Client: The target is the damage-inducible protein DinB from an unclassified member of candidate division Zixibacteria.

Target sequence: MFLSAEHFSKVWTYESEATARLLEKITDGALSRPQDENLRTVGRAAWHIVTTLPEMAGRVGIPVAGAKHTDPIPPHAAAIVQAYRTAAASVLAAVEKWPEADFHKEDDMYGQMWKRGQSLWALVAHEIHHRGQLTVLMRMAGLPIVGVYGPAKEEWSQYGGKPPEV

Starting minibinder sequence: SNAAVEIQRYHYPILAVLPEHQREKRRAEAGDEDVDYTIAEYSRLISMLQELLQYIDEGDEDAFFAKMDEYFAYVKELQ

Consultant: All structures and binding outcomes here are computed predictions, not measurements.

Client: What does Val17→Ile do in the binder's first helix?

Consultant: It is predicted to boost binding and becomes the baseline. Like valine, isoleucine rests against the target's Trp156 and Tyr159, and its extra carbon may fit these rings more snugly. Elsewhere, binder Val5 reaches target Thr13, while binder His21 loses its hydrogen bond to the Tyr159 backbone, so the cause is uncertain.

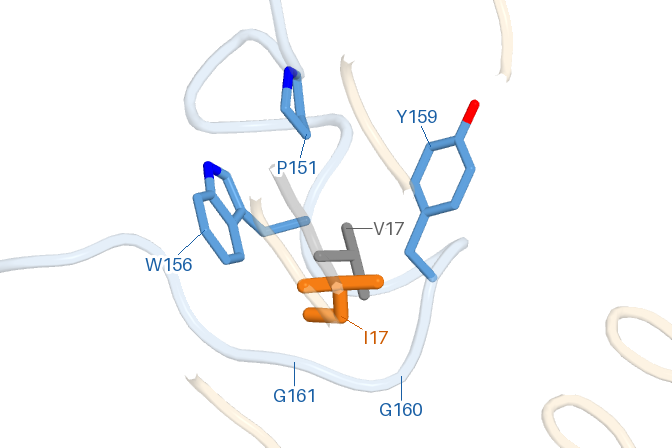
Val17→Ile beside target Trp156 and Tyr159, with the old side chain gray, the new one orange and target residues blue. Only one of the repeated predictions is pictured each time, with dashes for its possible hydrogen bonds; the description keeps to bonds found in a majority of the models.

Client: What about Gln8→Glu + Tyr71→Trp?

Consultant: Computed binding drops sharply, so the baseline stays. Gln8 lies against target Tyr14, and Tyr71, in the third helix, touches target Tyr159 and hydrogen-bonds to its backbone. Tryptophan lacks the hydroxyl that probably makes that bond, but the candidate cannot be placed reliably on the target, and either substitution could be responsible.

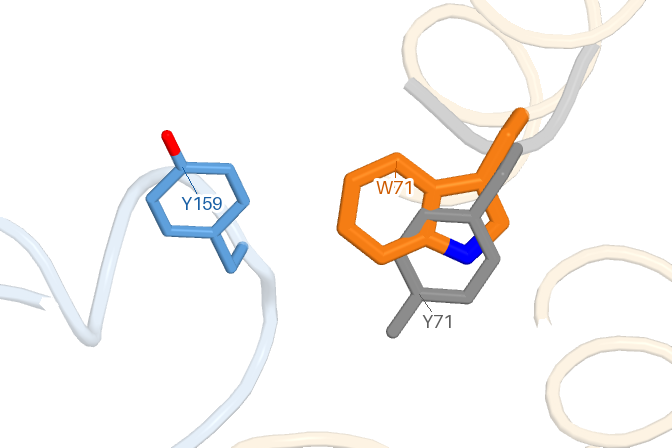
Tyr71→Trp with target Tyr159.

Client: How does Pro13→His + His21→Phe fare?

Consultant: This candidate is predicted to bind more tightly and is the new baseline. His13 keeps proline's contacts with target Gly150, Pro151 and Tyr159 and adds Gly147. Phe21 extends from target Gly160 to Gly161, and binder Ile17 now meets target Pro151. Removing proline may steady the first helix, and glycines leave backbone exposed for a ring to cover, but the effects cannot be separated.

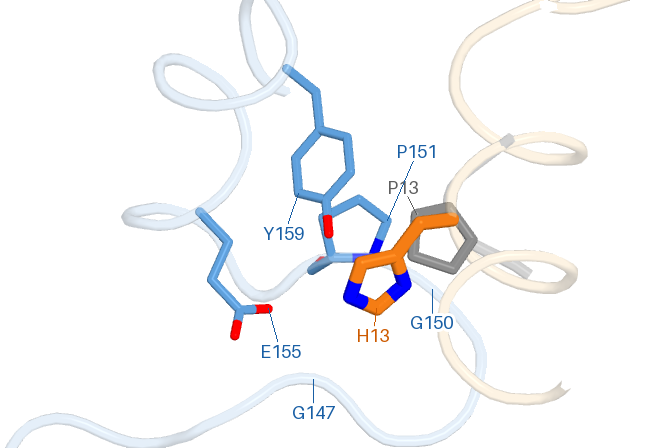
Pro13→His near target Gly147, Gly150, Pro151 and Tyr159.

Client: And Gln8→Arg + Val75→Tyr?

Consultant: That is a large predicted loss, and neither is kept. Arg8 stays on target Tyr14 and adds a hydrogen bond to the target's Lys10 backbone. Tyr75, in the third helix, touches target Tyr159 and Gly160 as valine does, but binder Tyr71 and Tyr37 lose their respective packing against those residues. The larger ring may crowd its neighbors, though arginine could also contribute.

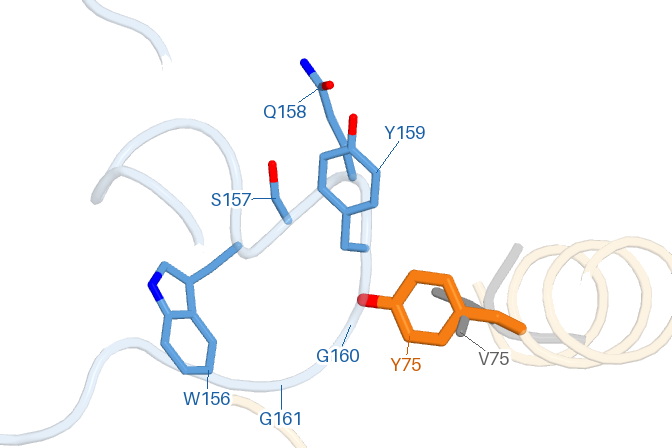
Val75→Tyr beside target Tyr159 and Gly160.

Client: What happens with Ile17→Val?

Consultant: Computed binding is essentially unchanged, and the baseline retains isoleucine. Valine gives up target Pro151 but still meets Trp156 and Tyr159. In this setting, either branched hydrophobic side chain seems adequate.

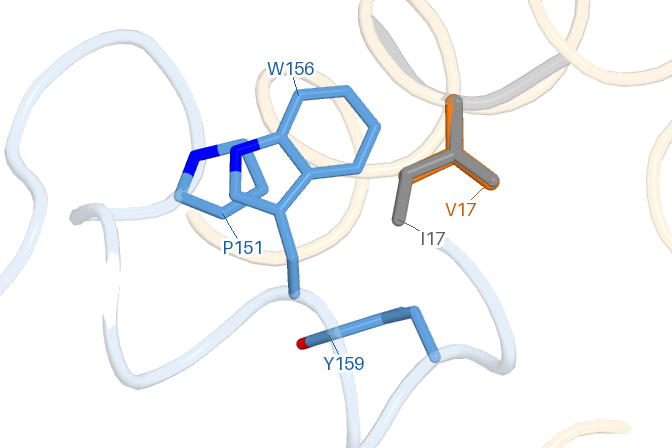
Ile17→Val with target Pro151, Trp156 and Tyr159.

Client: What comes of Tyr10→Phe + Phe21→Tyr?

Consultant: The pair is predicted to diminish binding greatly and is set aside. Phe10 remains against target Tyr159. Tyr21 hydrogen-bonds to the backbone of target Tyr159 and Gly160 but leaves Gly161, and binder His13 gains a hydrogen bond to Tyr159. Meanwhile, binder Arg9, Tyr71 and Phe72 lose packing against target Arg21, Tyr159 and Gln158, respectively. The new bonds may not repay that looser fit.

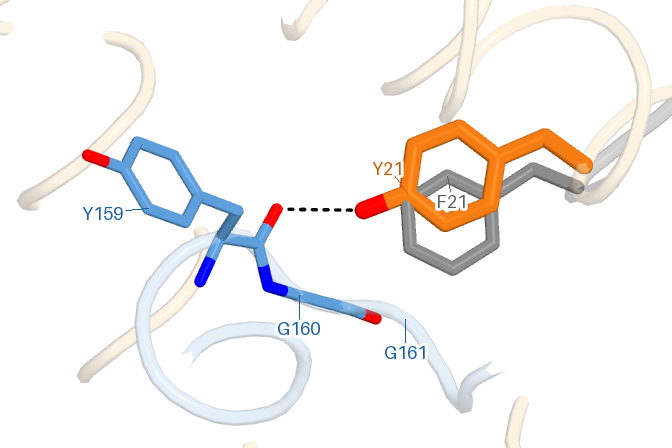
Phe21→Tyr alongside target Tyr159, Gly160 and Gly161.

Client: How about Gln8→Phe alone?

Consultant: Computed binding goes down, so glutamine stays. Both side chains lie against target Tyr14, and the contacts do not explain the loss. Offering an aromatic partner to a target ring is apparently not enough.

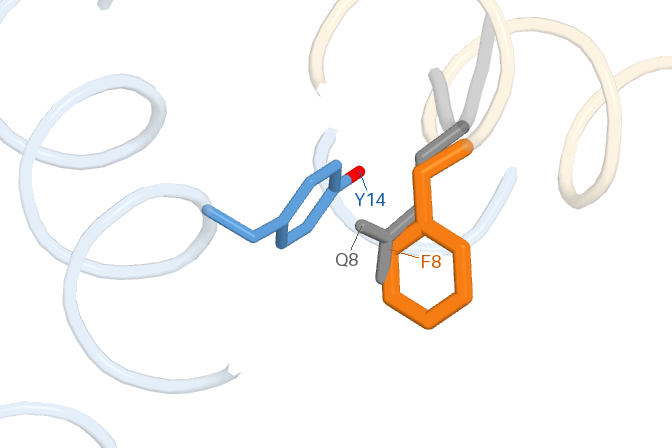
Gln8→Phe next to target Tyr14.

Client: What is the result of Tyr12→Trp + Val75→Lys?

Consultant: This candidate is predicted to bind far more weakly, and the baseline stands. Trp12 keeps tyrosine's partners, target Tyr14 and Tyr149. Lys75 retains target Tyr159 and Gly160, adds Gln158 and hydrogen-bonds to the Ser157 backbone. However, binder Gln79 loses its own bond to that backbone, and Phe72 leaves Gln158. A long side chain at 75 may displace its neighbors, although tryptophan's share is unknown.

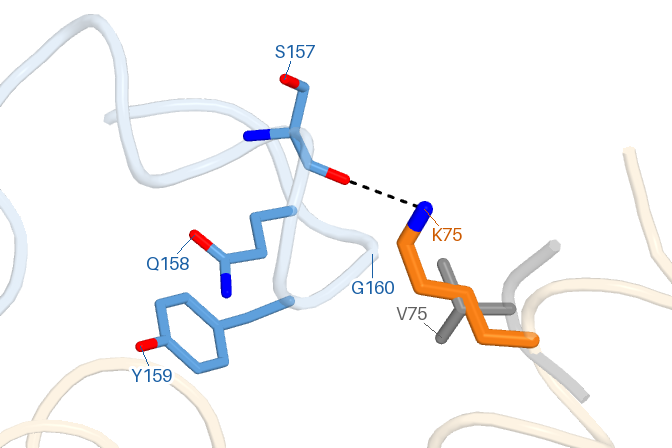
Val75→Lys near target Ser157, Gln158, Tyr159 and Gly160.

Client: And Val5→Phe + Tyr12→Trp?

Consultant: The result is a predicted loss, so both are dropped. Val5, early in the first helix, touches target Thr13 and Glu17; phenylalanine spreads over Tyr14, Glu17, Ala18 and Arg21 instead. Binder Arg9 moves away from target Arg21, ending both their contact and a like-charge pairing. Trp12 again keeps its partners. Covering more surface does not help here, and the contacts leave the reason open.

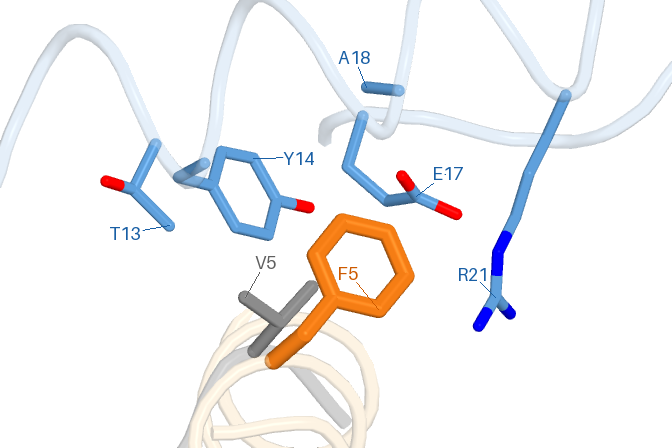
Val5→Phe facing target Thr13, Tyr14, Glu17, Ala18 and Arg21.

Client: What does Gln79→Trp do at the binder's C-terminus?

Consultant: It is predicted to diminish binding and is not adopted. Glutamine hydrogen-bonds to the backbone of target Ser157, whereas tryptophan only leans against that residue. Losing this polar link is the likely cost.

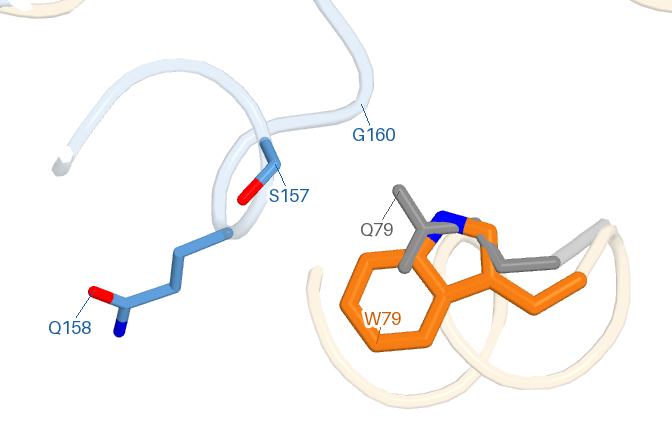
Gln79→Trp beside target Ser157.

Client: How does Glu6→Ser + Phe72→Tyr turn out?

Consultant: Computed binding falls, leaving the baseline in place. Glu6 forms a salt bridge with target Arg21, while serine makes no lasting contact. Tyr72 gains a hydrogen bond to target Gln158 but leaves Tyr159. Binder Val5, Arg9 and Tyr10 also lose contact with target Glu17, Tyr14 and Tyr159, respectively. Either the missing charge pair or the shifted ring could be loosening the interface.

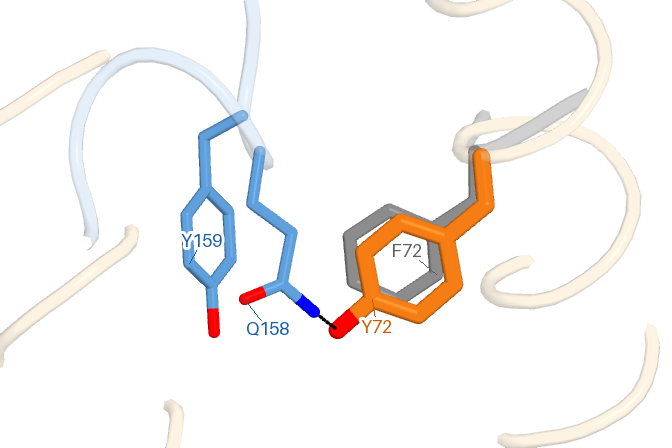
Phe72→Tyr with target Gln158 and Tyr159.

Client: What about Tyr12→Phe + His13→Phe?

Consultant: Predicted binding holds about level, so the baseline is unchanged. Phe12 still meets target Tyr14 and Tyr149, suggesting the hydroxyl is dispensable. Phe13 keeps histidine's partners and adds target Glu155, while binder Arg9 loses its packing against target Arg21.

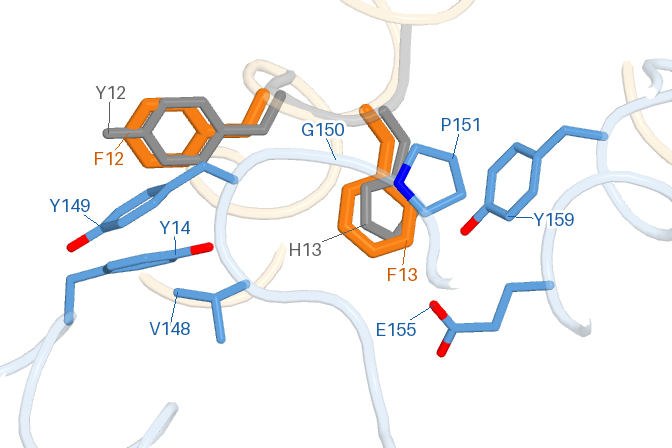
Tyr12→Phe + His13→Phe among target Tyr14, Tyr149, Gly150, Pro151, Glu155 and Tyr159.

Client: And Ile17→Val + Glu20→Tyr?

Consultant: This is a predicted gain, and both enter the baseline. Glu20, in the first helix, touches only target Trp156. Tyrosine keeps that contact, reaches Gly161 and Lys162, and hydrogen-bonds to the Lys162 backbone. Val17 gives up target Pro151, and binder Asp36 loses its packing against Lys162. Since valine alone is neutral, Tyr20 probably supplies the gain, with a ring suited to tryptophan and a hydroxyl suited to exposed backbone.

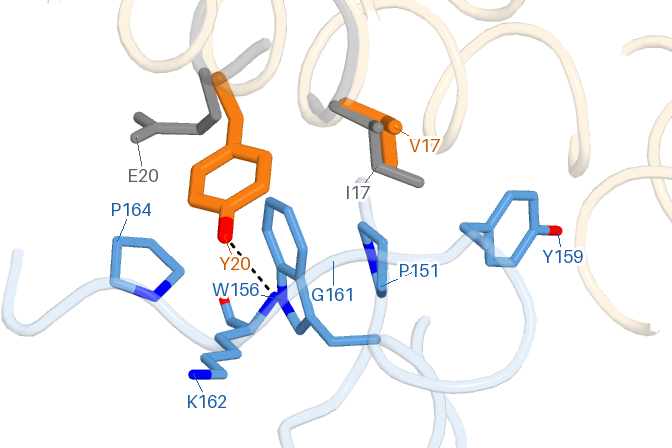
Ile17→Val + Glu20→Tyr near target Trp156, Tyr159, Gly161 and Lys162.

Client: What follows from His13→Gln + Phe21→Gln?

Consultant: There is no clear change in computed binding, and neither is carried forward. Gln13 loses target Gly147 but holds Gly150, Pro151 and Tyr159. Gln21 trades the ring's contact with target Gly160 and Gly161 for hydrogen bonds to the Tyr159 and Gly160 backbone. Neither position seems to require a ring.

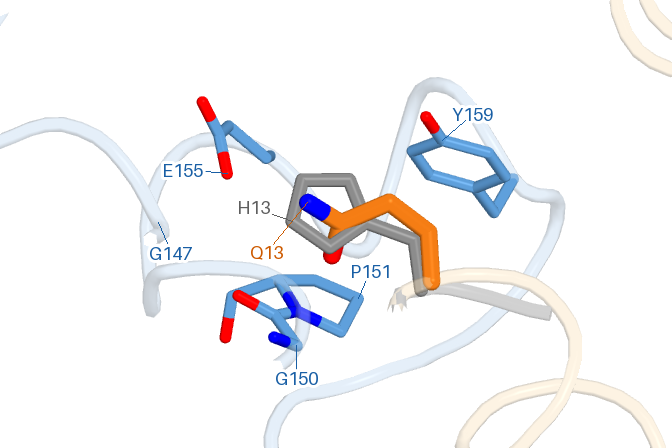
His13→Gln near target Gly147, Gly150, Pro151 and Tyr159.

Client: How does His13→Ile + Phe21→Met compare?

Consultant: Computed binding goes up, making this the baseline. Ile13 touches target Gly150, Pro151 and Tyr159 without reaching Gly147. Met21 meets only target Gly160, and binder Phe72 leaves target Gln158. The shrinking contacts do not explain the gain. These nonpolar side chains may simply fit better, but neither can be credited alone.

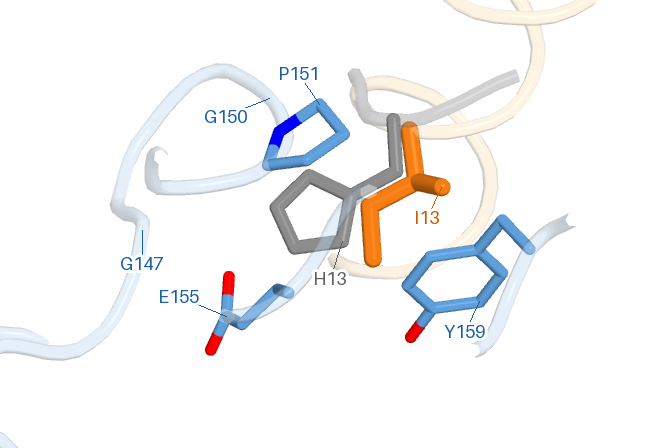
His13→Ile near target Gly147, Gly150, Pro151 and Tyr159.

Client: What about Gln8→Asp + Tyr12→Ala?

Consultant: The candidate is predicted to bind more weakly and is not kept. Asp8 still touches target Tyr14, but Ala12 reaches only Tyr149, and binder Arg9 also loses Tyr14. Removing the ring probably leaves Tyr14 poorly covered, though the new negative charge may matter too.

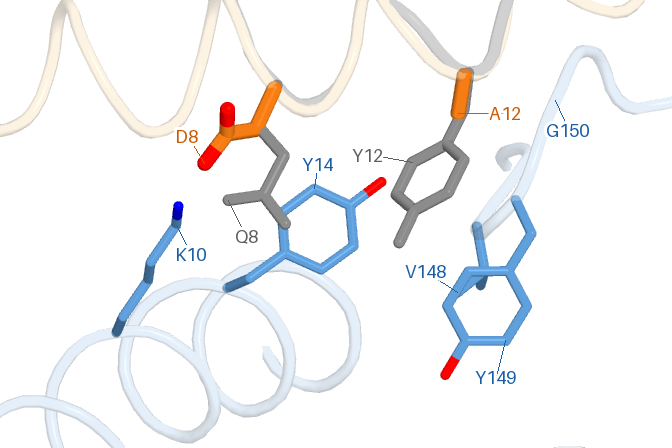
Gln8→Asp + Tyr12→Ala beside target Tyr14 and Tyr149.

Client: And Ala16→Glu + Gln79→Arg?

Consultant: Predicted binding stays much the same, as does the baseline. Glu16, in the first helix, adds target Pro151 to alanine's contact with Trp156. Arg79 preserves the hydrogen bond to the target's Ser157 backbone, consistent with that bond mattering more than which residue makes it.

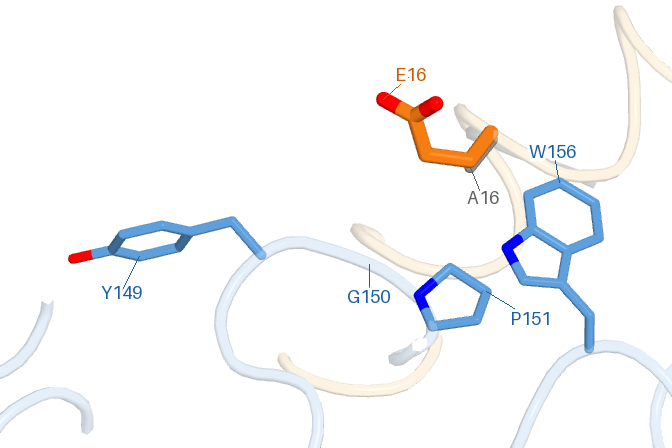
Ala16→Glu next to target Pro151 and Trp156.

Client: Which design is best overall?

Consultant: It carries Pro13→Ile + Glu20→Tyr + His21→Met, with position 17 back at valine. Its interface is modelled with confidence, and it is predicted to bind far more tightly than the starting design.

Final sequence: SNAAVEIQRYHYIILAVLPYMQREKRRAEAGDEDVDYTIAEYSRLISMLQELLQYIDEGDEDAFFAKMDEYFAYVKELQ

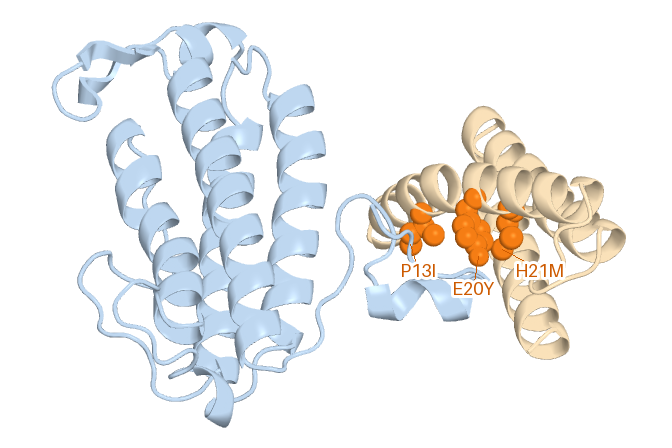
The final complex, with the target pale blue, the binder pale orange and side chains that differ from the start as orange spheres.

Client: What does this target want from a binder?

Consultant: The predictions favor close packing around the target's Tyr159 and Trp156, with hydrogen bonds to the nearby backbone. Binder Tyr10, Ile13, Val17, Tyr71, Phe72 and Val75 surround Tyr159, while Ala16, Val17 and Tyr20 cover Trp156. Position 17 suits valine or isoleucine, and tyrosine at 20 is the best-supported improvement. Positions 13 and 21 accept varied side chains, with isoleucine and methionine the favored pair.

The modelled backbone bonds run from binder Tyr20, Tyr37, Tyr71 and Gln79 to target Lys162, Gly160, Tyr159 and Ser157, respectively, and binder Asp36 forms a salt bridge with Lys162. Around target Tyr14 and Tyr149, the predictions favor glutamine at binder position 8 and tyrosine or phenylalanine at 12.

They disfavor phenylalanine at 8 and tryptophan at 79. On evidence from paired substitutions only, they also argue against large side chains at 5 and 75, tryptophan at 12 or 71, alanine at 12, charge at 8, and the combinations Tyr10→Phe + Phe21→Tyr and Glu6→Ser + Phe72→Tyr. Above all, they warn against adding a hydrogen bond at the expense of the existing packing around target Tyr159.